Mutating a nanobody against a Rieske domain protein

The target is a Rieske domain-containing protein from Porphyromonadaceae.

Target sequence: MRRLISGLLSLLMLSACGGSTESPIPPAPVYYEVALQLPQYRPLQSPGGIVLVPRSEFEAMRVGARGLALVHALEREEYYAFDLACPVEPYPWVRLELSGLELRCPKCESHFDILSGTGRPTSGIARSPLRRYRAVRLEGQAKLLITN

Starting nanobody, numbered sequentially along its chain: EVQLVESGGGLVQPGGSLRLSCAASGRTLSTYNMAWFRQAPGQEREFVAGIFSFRGRTLYADSVRGRFTNSRDNSKNTLYLQMNSLRAEDTAVYYCAAKRPNATVSGMNPEEMDYWGQGTLVTVSS

Backbone model:
């Protein structure tokens, strides 16, 4: 009994370690407030609203490695935030673009789901999901807070 | 330019059904995000139902989910709103609206719509 349980635990730990892939892009700080009433963010007030916030090299922005994709979920009052960094492409000028309701890498042409909150690849060569950040609506305010 | 013309409004009893149509001219609807909005007297225009050009994904306001069905017929260039189990609070002028997809934003806010119809009145009363 005890020896079989120890063997199973060792096997499960080895299995749990398999398949993890580190992104080639270093972590970057995220602290970004979104005023939903501003014209550029107003689409986020509606379910299925998506807004891209690219990282600017001319402004001090805490929006991750390449910028943010901000999403208002379709069927729940939830928000998602993803980095615009492609998990395949390490170059700083490569940023994901909106393609319908997905993100697409303009270089490797992989597509990623963002509406379910997972960031998983849906087509192309990418095998890892997008980097995701915390996104919350501040209660009683028309603001989102995006953080690591 | 896109012109949108709504039809199918009228008087209906609570629990009844209506089907609204939105006929478009000038351009094919399949390339636009389309939505139904409504406005009751003294209220702001509110979202009812939408259909995205991306794979025909649909969404609904919570107040109509399960009762209303949004659809389109590309051969007729027409958007439909099937409204079942109607309630008094569904009384409003219903508007069809269209938005061209944008590479940096997506959404169904009234302020984001490029084209609007003139509206069709739905009255739900006994």

Both the structures and the changes in binding are predictions from a computer model that scores interfaces, not measurements.

1. The first candidate changes L to Q at position 59, in CDR2, and is inferior by the score to the starting design, which serves as the reference until a candidate surpasses it. L59 rests against target L74, whereas the mutant cannot be placed reliably. A polar amide is probably a poorer partner for that leucine.

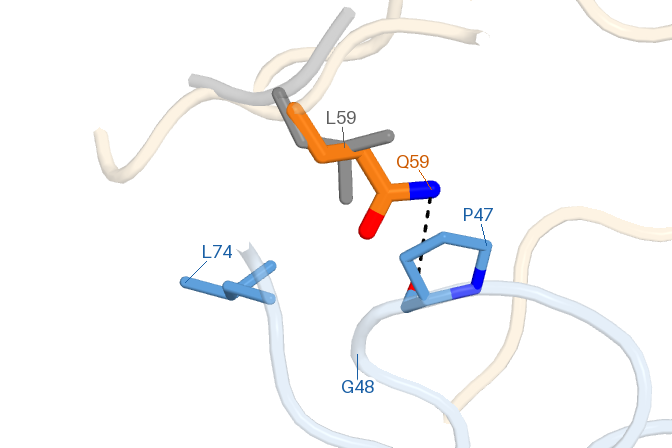
L to Q at position 59 near target P47, G48 and L74, with the old side chain gray, the new one orange and target residues blue. These views use one predicted model apiece and draw its polar contacts as dashes; the text goes by what most predictions agree on, which may be fewer bonds.

2. Combining F to V at position 52 (CDR2) with G to R at position 107 (CDR3) is expected to reduce affinity greatly. F52 lies against target G48 and L101, and G107 grazes target P43, G48 and G49. The mutant's placement is uncertain, so either the lost ring or crowding by arginine could be responsible.

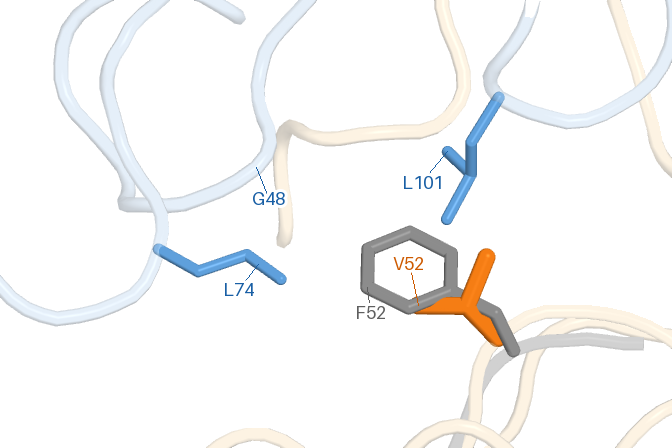
F to V at position 52, laid onto the reference pose, with target G48, L74 and L101.

3. With S to L at position 106 and G to H at position 107, the candidate is far inferior by the score. In CDR3, S106 hydrogen-bonds to the backbones of target G48 and I50. No dependable arrangement emerges for the mutant. Leucine lacks the hydroxyl, and both replacements add bulk where the loop may have little room.

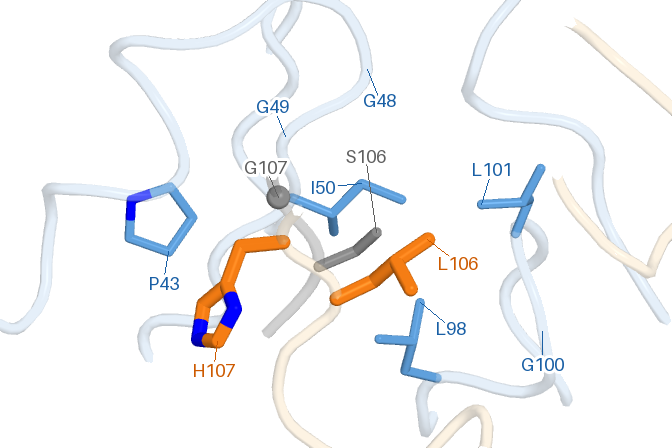
S to L at position 106 and G to H at position 107, near target P43, G48, G49 and I50.

4. The mutation R to Y at position 57, in CDR2, is expected to enhance affinity greatly. Arginine contacts target L101, while tyrosine also reaches target L74 and L115. An aromatic ring plausibly suits this leucine cluster better than a flexible, charged chain. Elsewhere, binder V105 gains contact with target P43, and binder N109 loses its hydrogen bond to target S46. This candidate becomes the reference.

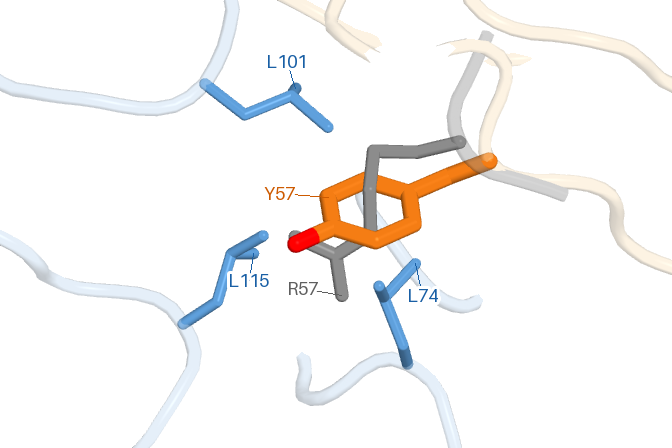
R to Y at position 57, with target L74, L101 and L115.

5. Next come F to W at position 52 and N to D at position 109 (CDR3), together inferior by the score. Tryptophan keeps the old contacts and adds target L74. Aspartate settles against target R42, which asparagine only brushes. These added contacts do not explain the decline.

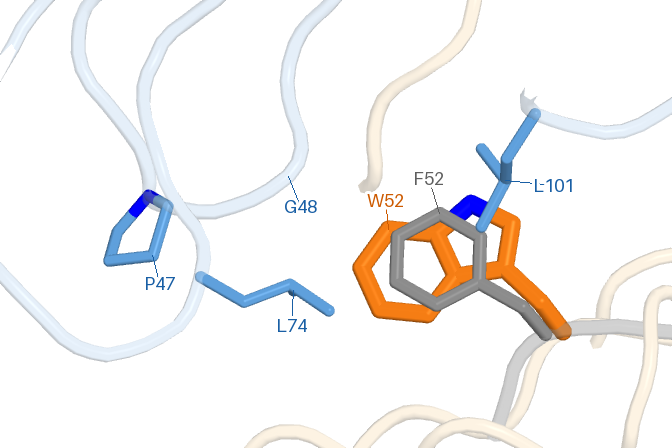
F to W at position 52, with target P47, G48, L74 and L101.

6. Changing V to Y at position 105, in CDR3, is expected to reduce affinity. Tyrosine retains the contact with target P43 and extends to target V51, while binder N109 meets target R42. The contacts offer no clear cause, though the loop may accommodate compact valine more easily.

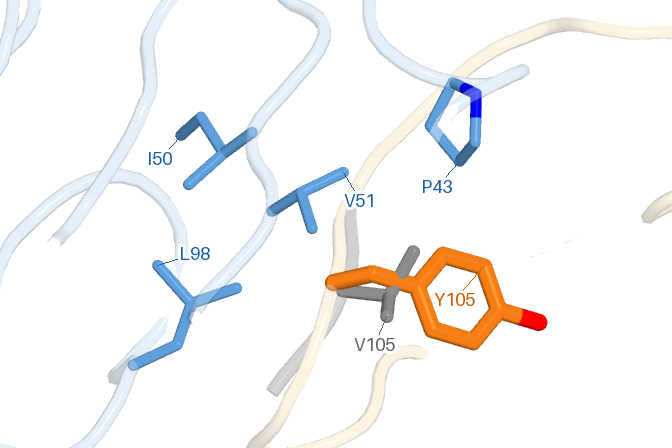
V to Y at position 105, with target P43, I50, V51 and L98.

7. A candidate carrying F to I at position 54 (CDR2) and E to G at position 112 (CDR3) is inferior by the score. Isoleucine still meets target G100 and L101 but, unlike the ring, misses target E102. Glycine gives up the glutamate's contact with target P43. Either loss could matter.

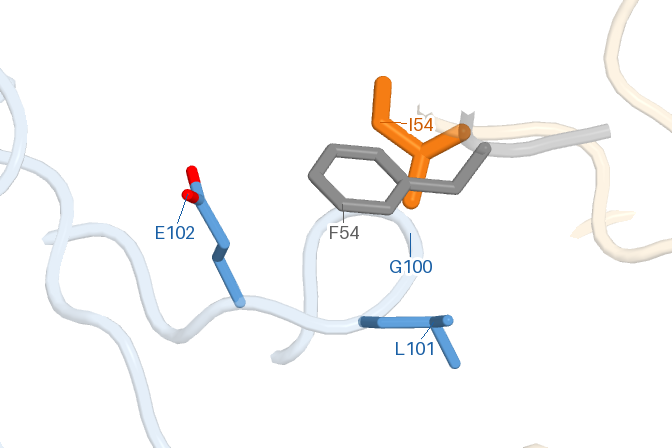
F to I at position 54, with target G100, L101 and E102.

8. Pairing F to Y at position 52 with N to W at position 109 is expected to leave affinity about unchanged. Tyrosine keeps the ring contacts, adds target L74 and hydrogen-bonds to the backbone of target P47 and G48. The backbone of binder M108 also bonds to target S46, while W109 merely skims target P43. The mutations may offset each other, and neither is retained.

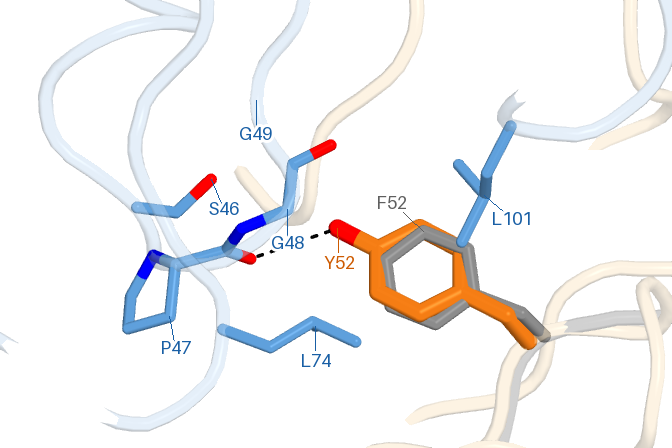
F to Y at position 52, with target S46, P47, G48, L74 and L101.

9. On its own, N to F at position 109 is far inferior by the score. The ring presses against target R42 and P43, where asparagine makes only light contact. However, binder A103 and T104 lose their backbone hydrogen bonds to target L98 and L52, and binder E112 leaves target P43. Fitting a ring here seems to displace other parts of CDR3.

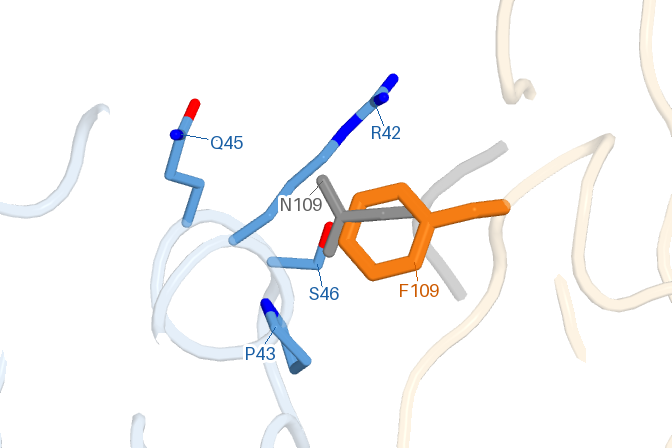
N to F at position 109, with target R42, P43, Q45 and S46.

10. The mutation A to G at position 103, in CDR3, is expected to reduce affinity. Both residues form the same backbone hydrogen bond with target L98, so the contacts leave the result unexplained. Glycine's flexibility may make the bound loop shape more costly to hold.

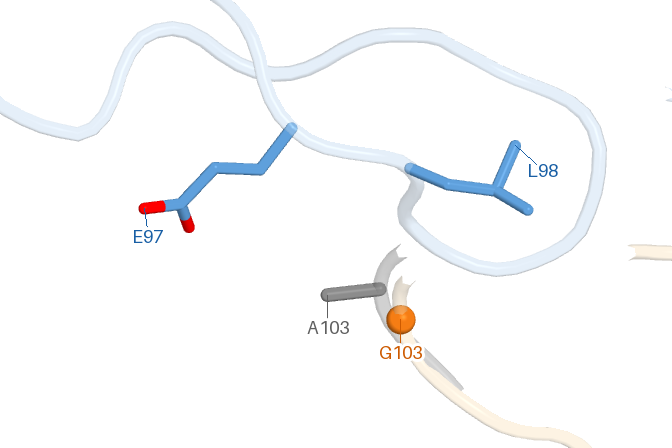
A to G at position 103, with target E97 and L98.

11. Changing R to G at position 55, in CDR2, gives a candidate far inferior by the score. Arginine forms a salt bridge with target E102, while glycine has no lasting contact, and binder F54 also loses touch with that glutamate. New contacts from binder T104 to target L52 and binder N109 to target S46 do not compensate. The charge pair probably helps anchor CDR2.

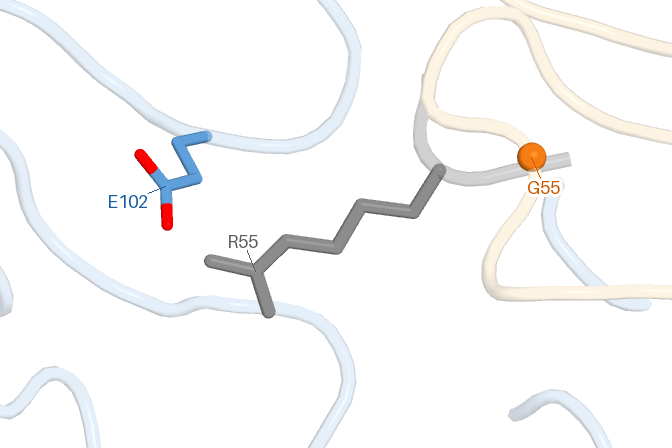
R to G at position 55, with target E102.

12. Together, F to M at position 52 and T to D at position 104 (CDR3) are expected to reduce affinity sharply. The mutant has no trustworthy modelled position. Methionine removes the flat ring from target G48 and L101, and aspartate brings a charge to where threonine's backbone bonds with target L52. Their effects cannot be separated.

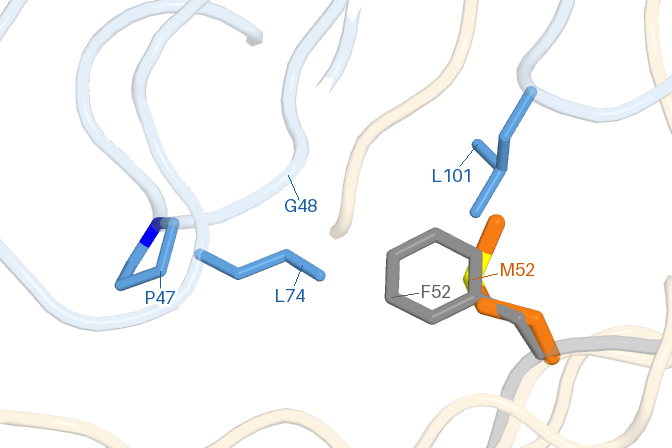
F to M at position 52, with target P47, G48, L74 and L101.

13. The candidate with F to H at position 52 and G to R at position 107 is far inferior by the score, and its contacts remain unresolved. Histidine offers target L101 a more polar ring, and arginine may crowd target P43 and G49. Every replacement of binder G107 so far fares badly, but always alongside another mutation.

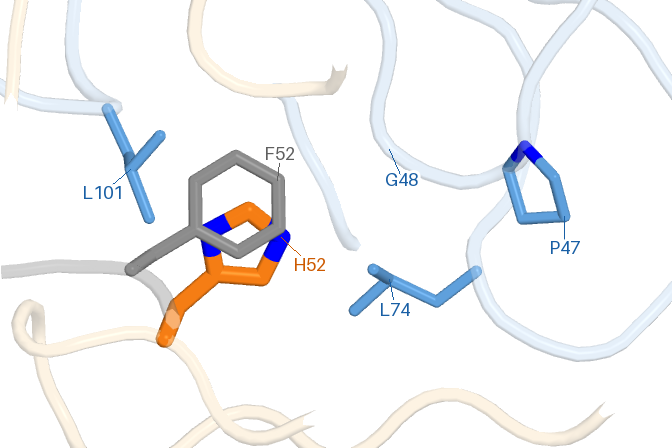
F to H at position 52, with target P47, G48, L74 and L101.

14. Introducing F to W at position 52 and T to I at position 104 is expected to reduce affinity greatly. The complex is too uncertain to show whether contacts with target G48, L101 and L52 survive. Because W52 can be placed in candidate 5, suspicion falls on I104 or the combination, though neither is tested alone.

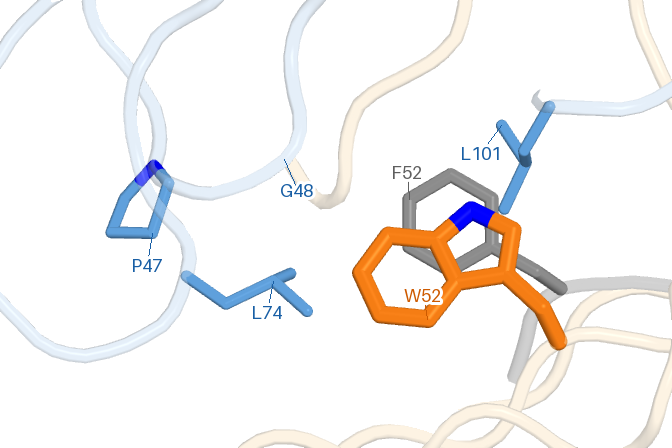
F to W at position 52, with target P47, G48, L74 and L101.

15. With N to M at position 102 and V to Y at position 105, both in CDR3, the candidate is inferior by the score. Methionine, like asparagine, hardly reaches target L98, and tyrosine again adds target V51. Binder N109 regains its bond to target S46, but binder F52 and Y57 lose target G48 and L74, respectively. Methionine does not rescue the mutation seen in candidate 6.

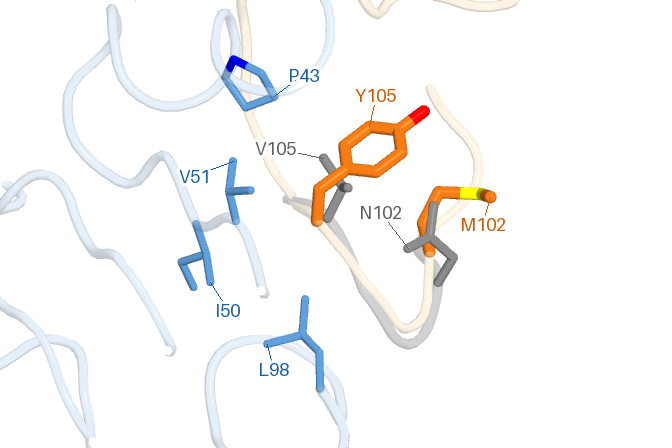
V to Y at position 105 and N to M at position 102, with target P43, I50, V51 and L98.

16. Combining F to Y at position 52 with N to G at position 109 is expected to enhance affinity. Tyrosine again adds target L74 and hydrogen bonds to the backbone of target P47 and G48. Binder M108 bonds through its backbone to target S46, which G109 only brushes. Candidate 8 differs solely at position 109, so glycine serves better than tryptophan, perhaps by leaving CDR3 room to settle. Both mutations join Y57 in the new reference.

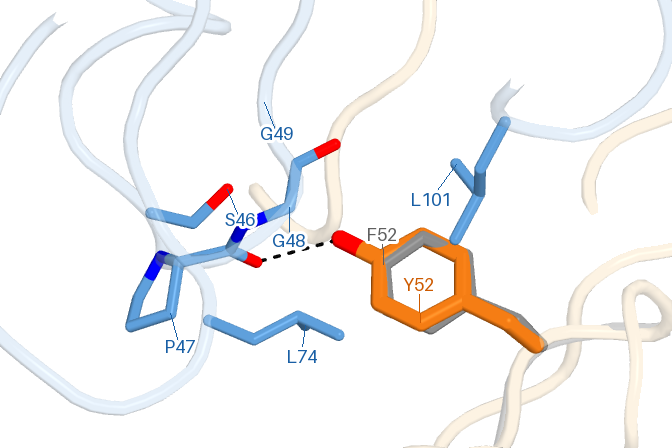
F to Y at position 52, with target S46, P47, G48, L74 and L101.

17. The mutation T to V at position 104 is inferior by the score. The backbone hydrogen bond with target L52 persists, so no lost contact accounts for this. Since valine has nearly the same shape, threonine's hydroxyl may help through solvation or by supporting the loop.

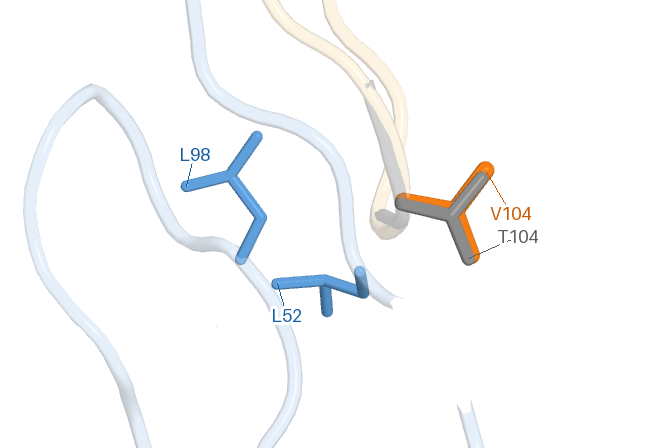
T to V at position 104, with target L52 and L98.

18. Changing Y to F at position 57 and V to P at position 105 is expected to reduce affinity steeply. In the reference, Y57 covers target L74, L101 and L115, and V105 meets target P43, but the mutant cannot be positioned with confidence. Proline may distort CDR3, or the missing tyrosine hydroxyl may matter.

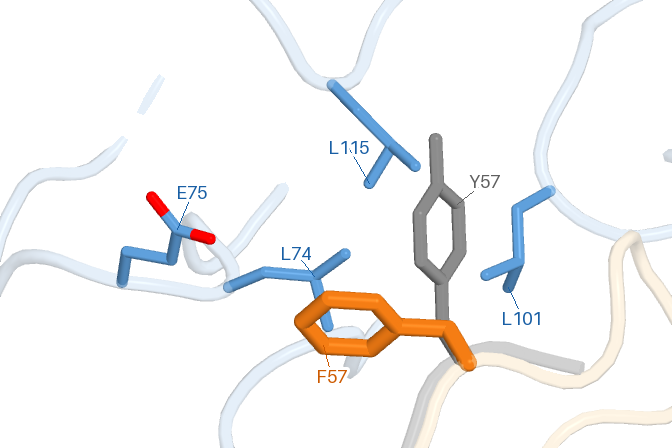
Y to F at position 57, laid onto the reference pose, with target L74, E75, L101 and L115.

The best design is candidate 16, carrying F to Y at position 52, R to Y at position 57 and N to G at position 109. It is far superior to the start by the score, and its interface is predicted with confidence.

Final sequence: EVQLVESGGGLVQPGGSLRLSCAASGRTLSTYNMAWFRQAPGQEREFVAGIYSFRGYTLYADSVRGRFTNSRDNSKNTLYLQMNSLRAEDTAVYYCAAKRPNATVSGMGPEEMDYWGQGTLVTVSS

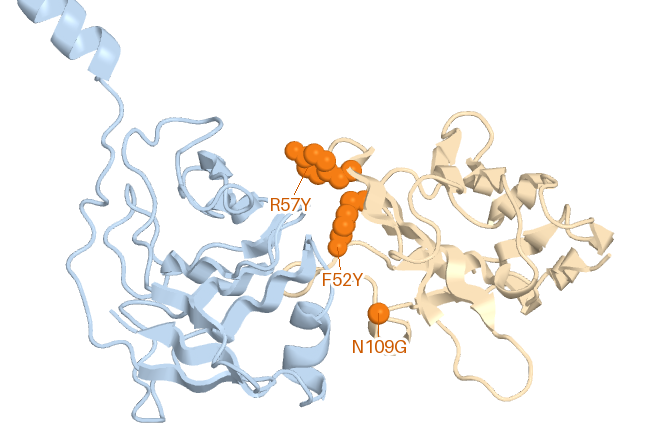
The whole final complex, with the target pale blue, the binder pale orange and side chains that differ from the start as orange spheres.

The predictions favor an aromatic CDR2 over the target's L74, L101 and L115. Tyrosine at binder position 57 gives the clearest gain, and tyrosine at 52, favored together with glycine at 109, adds hydrogen bonds to the target backbone. Nearby, the predictions support keeping hydrophobic L59, the ring of F54 and the positive charge of R55, a partner for target E102.

In CDR3, they favor compact residues that pair with the target's strands: binder A103, T104 and S106 bond backbone to backbone with target L98, L52 and I50. Binder V105 and E112 lie against target P43, binder M108 bonds to target S46, and binder E111 forms a salt bridge with target R42. The changes to avoid are rings at binder positions 105 and 109, glycine at 55 or 103, glutamine at 59 and replacement of T104. Bulk at 106 or 107 also looks unfavorable, though that evidence comes only from paired mutations.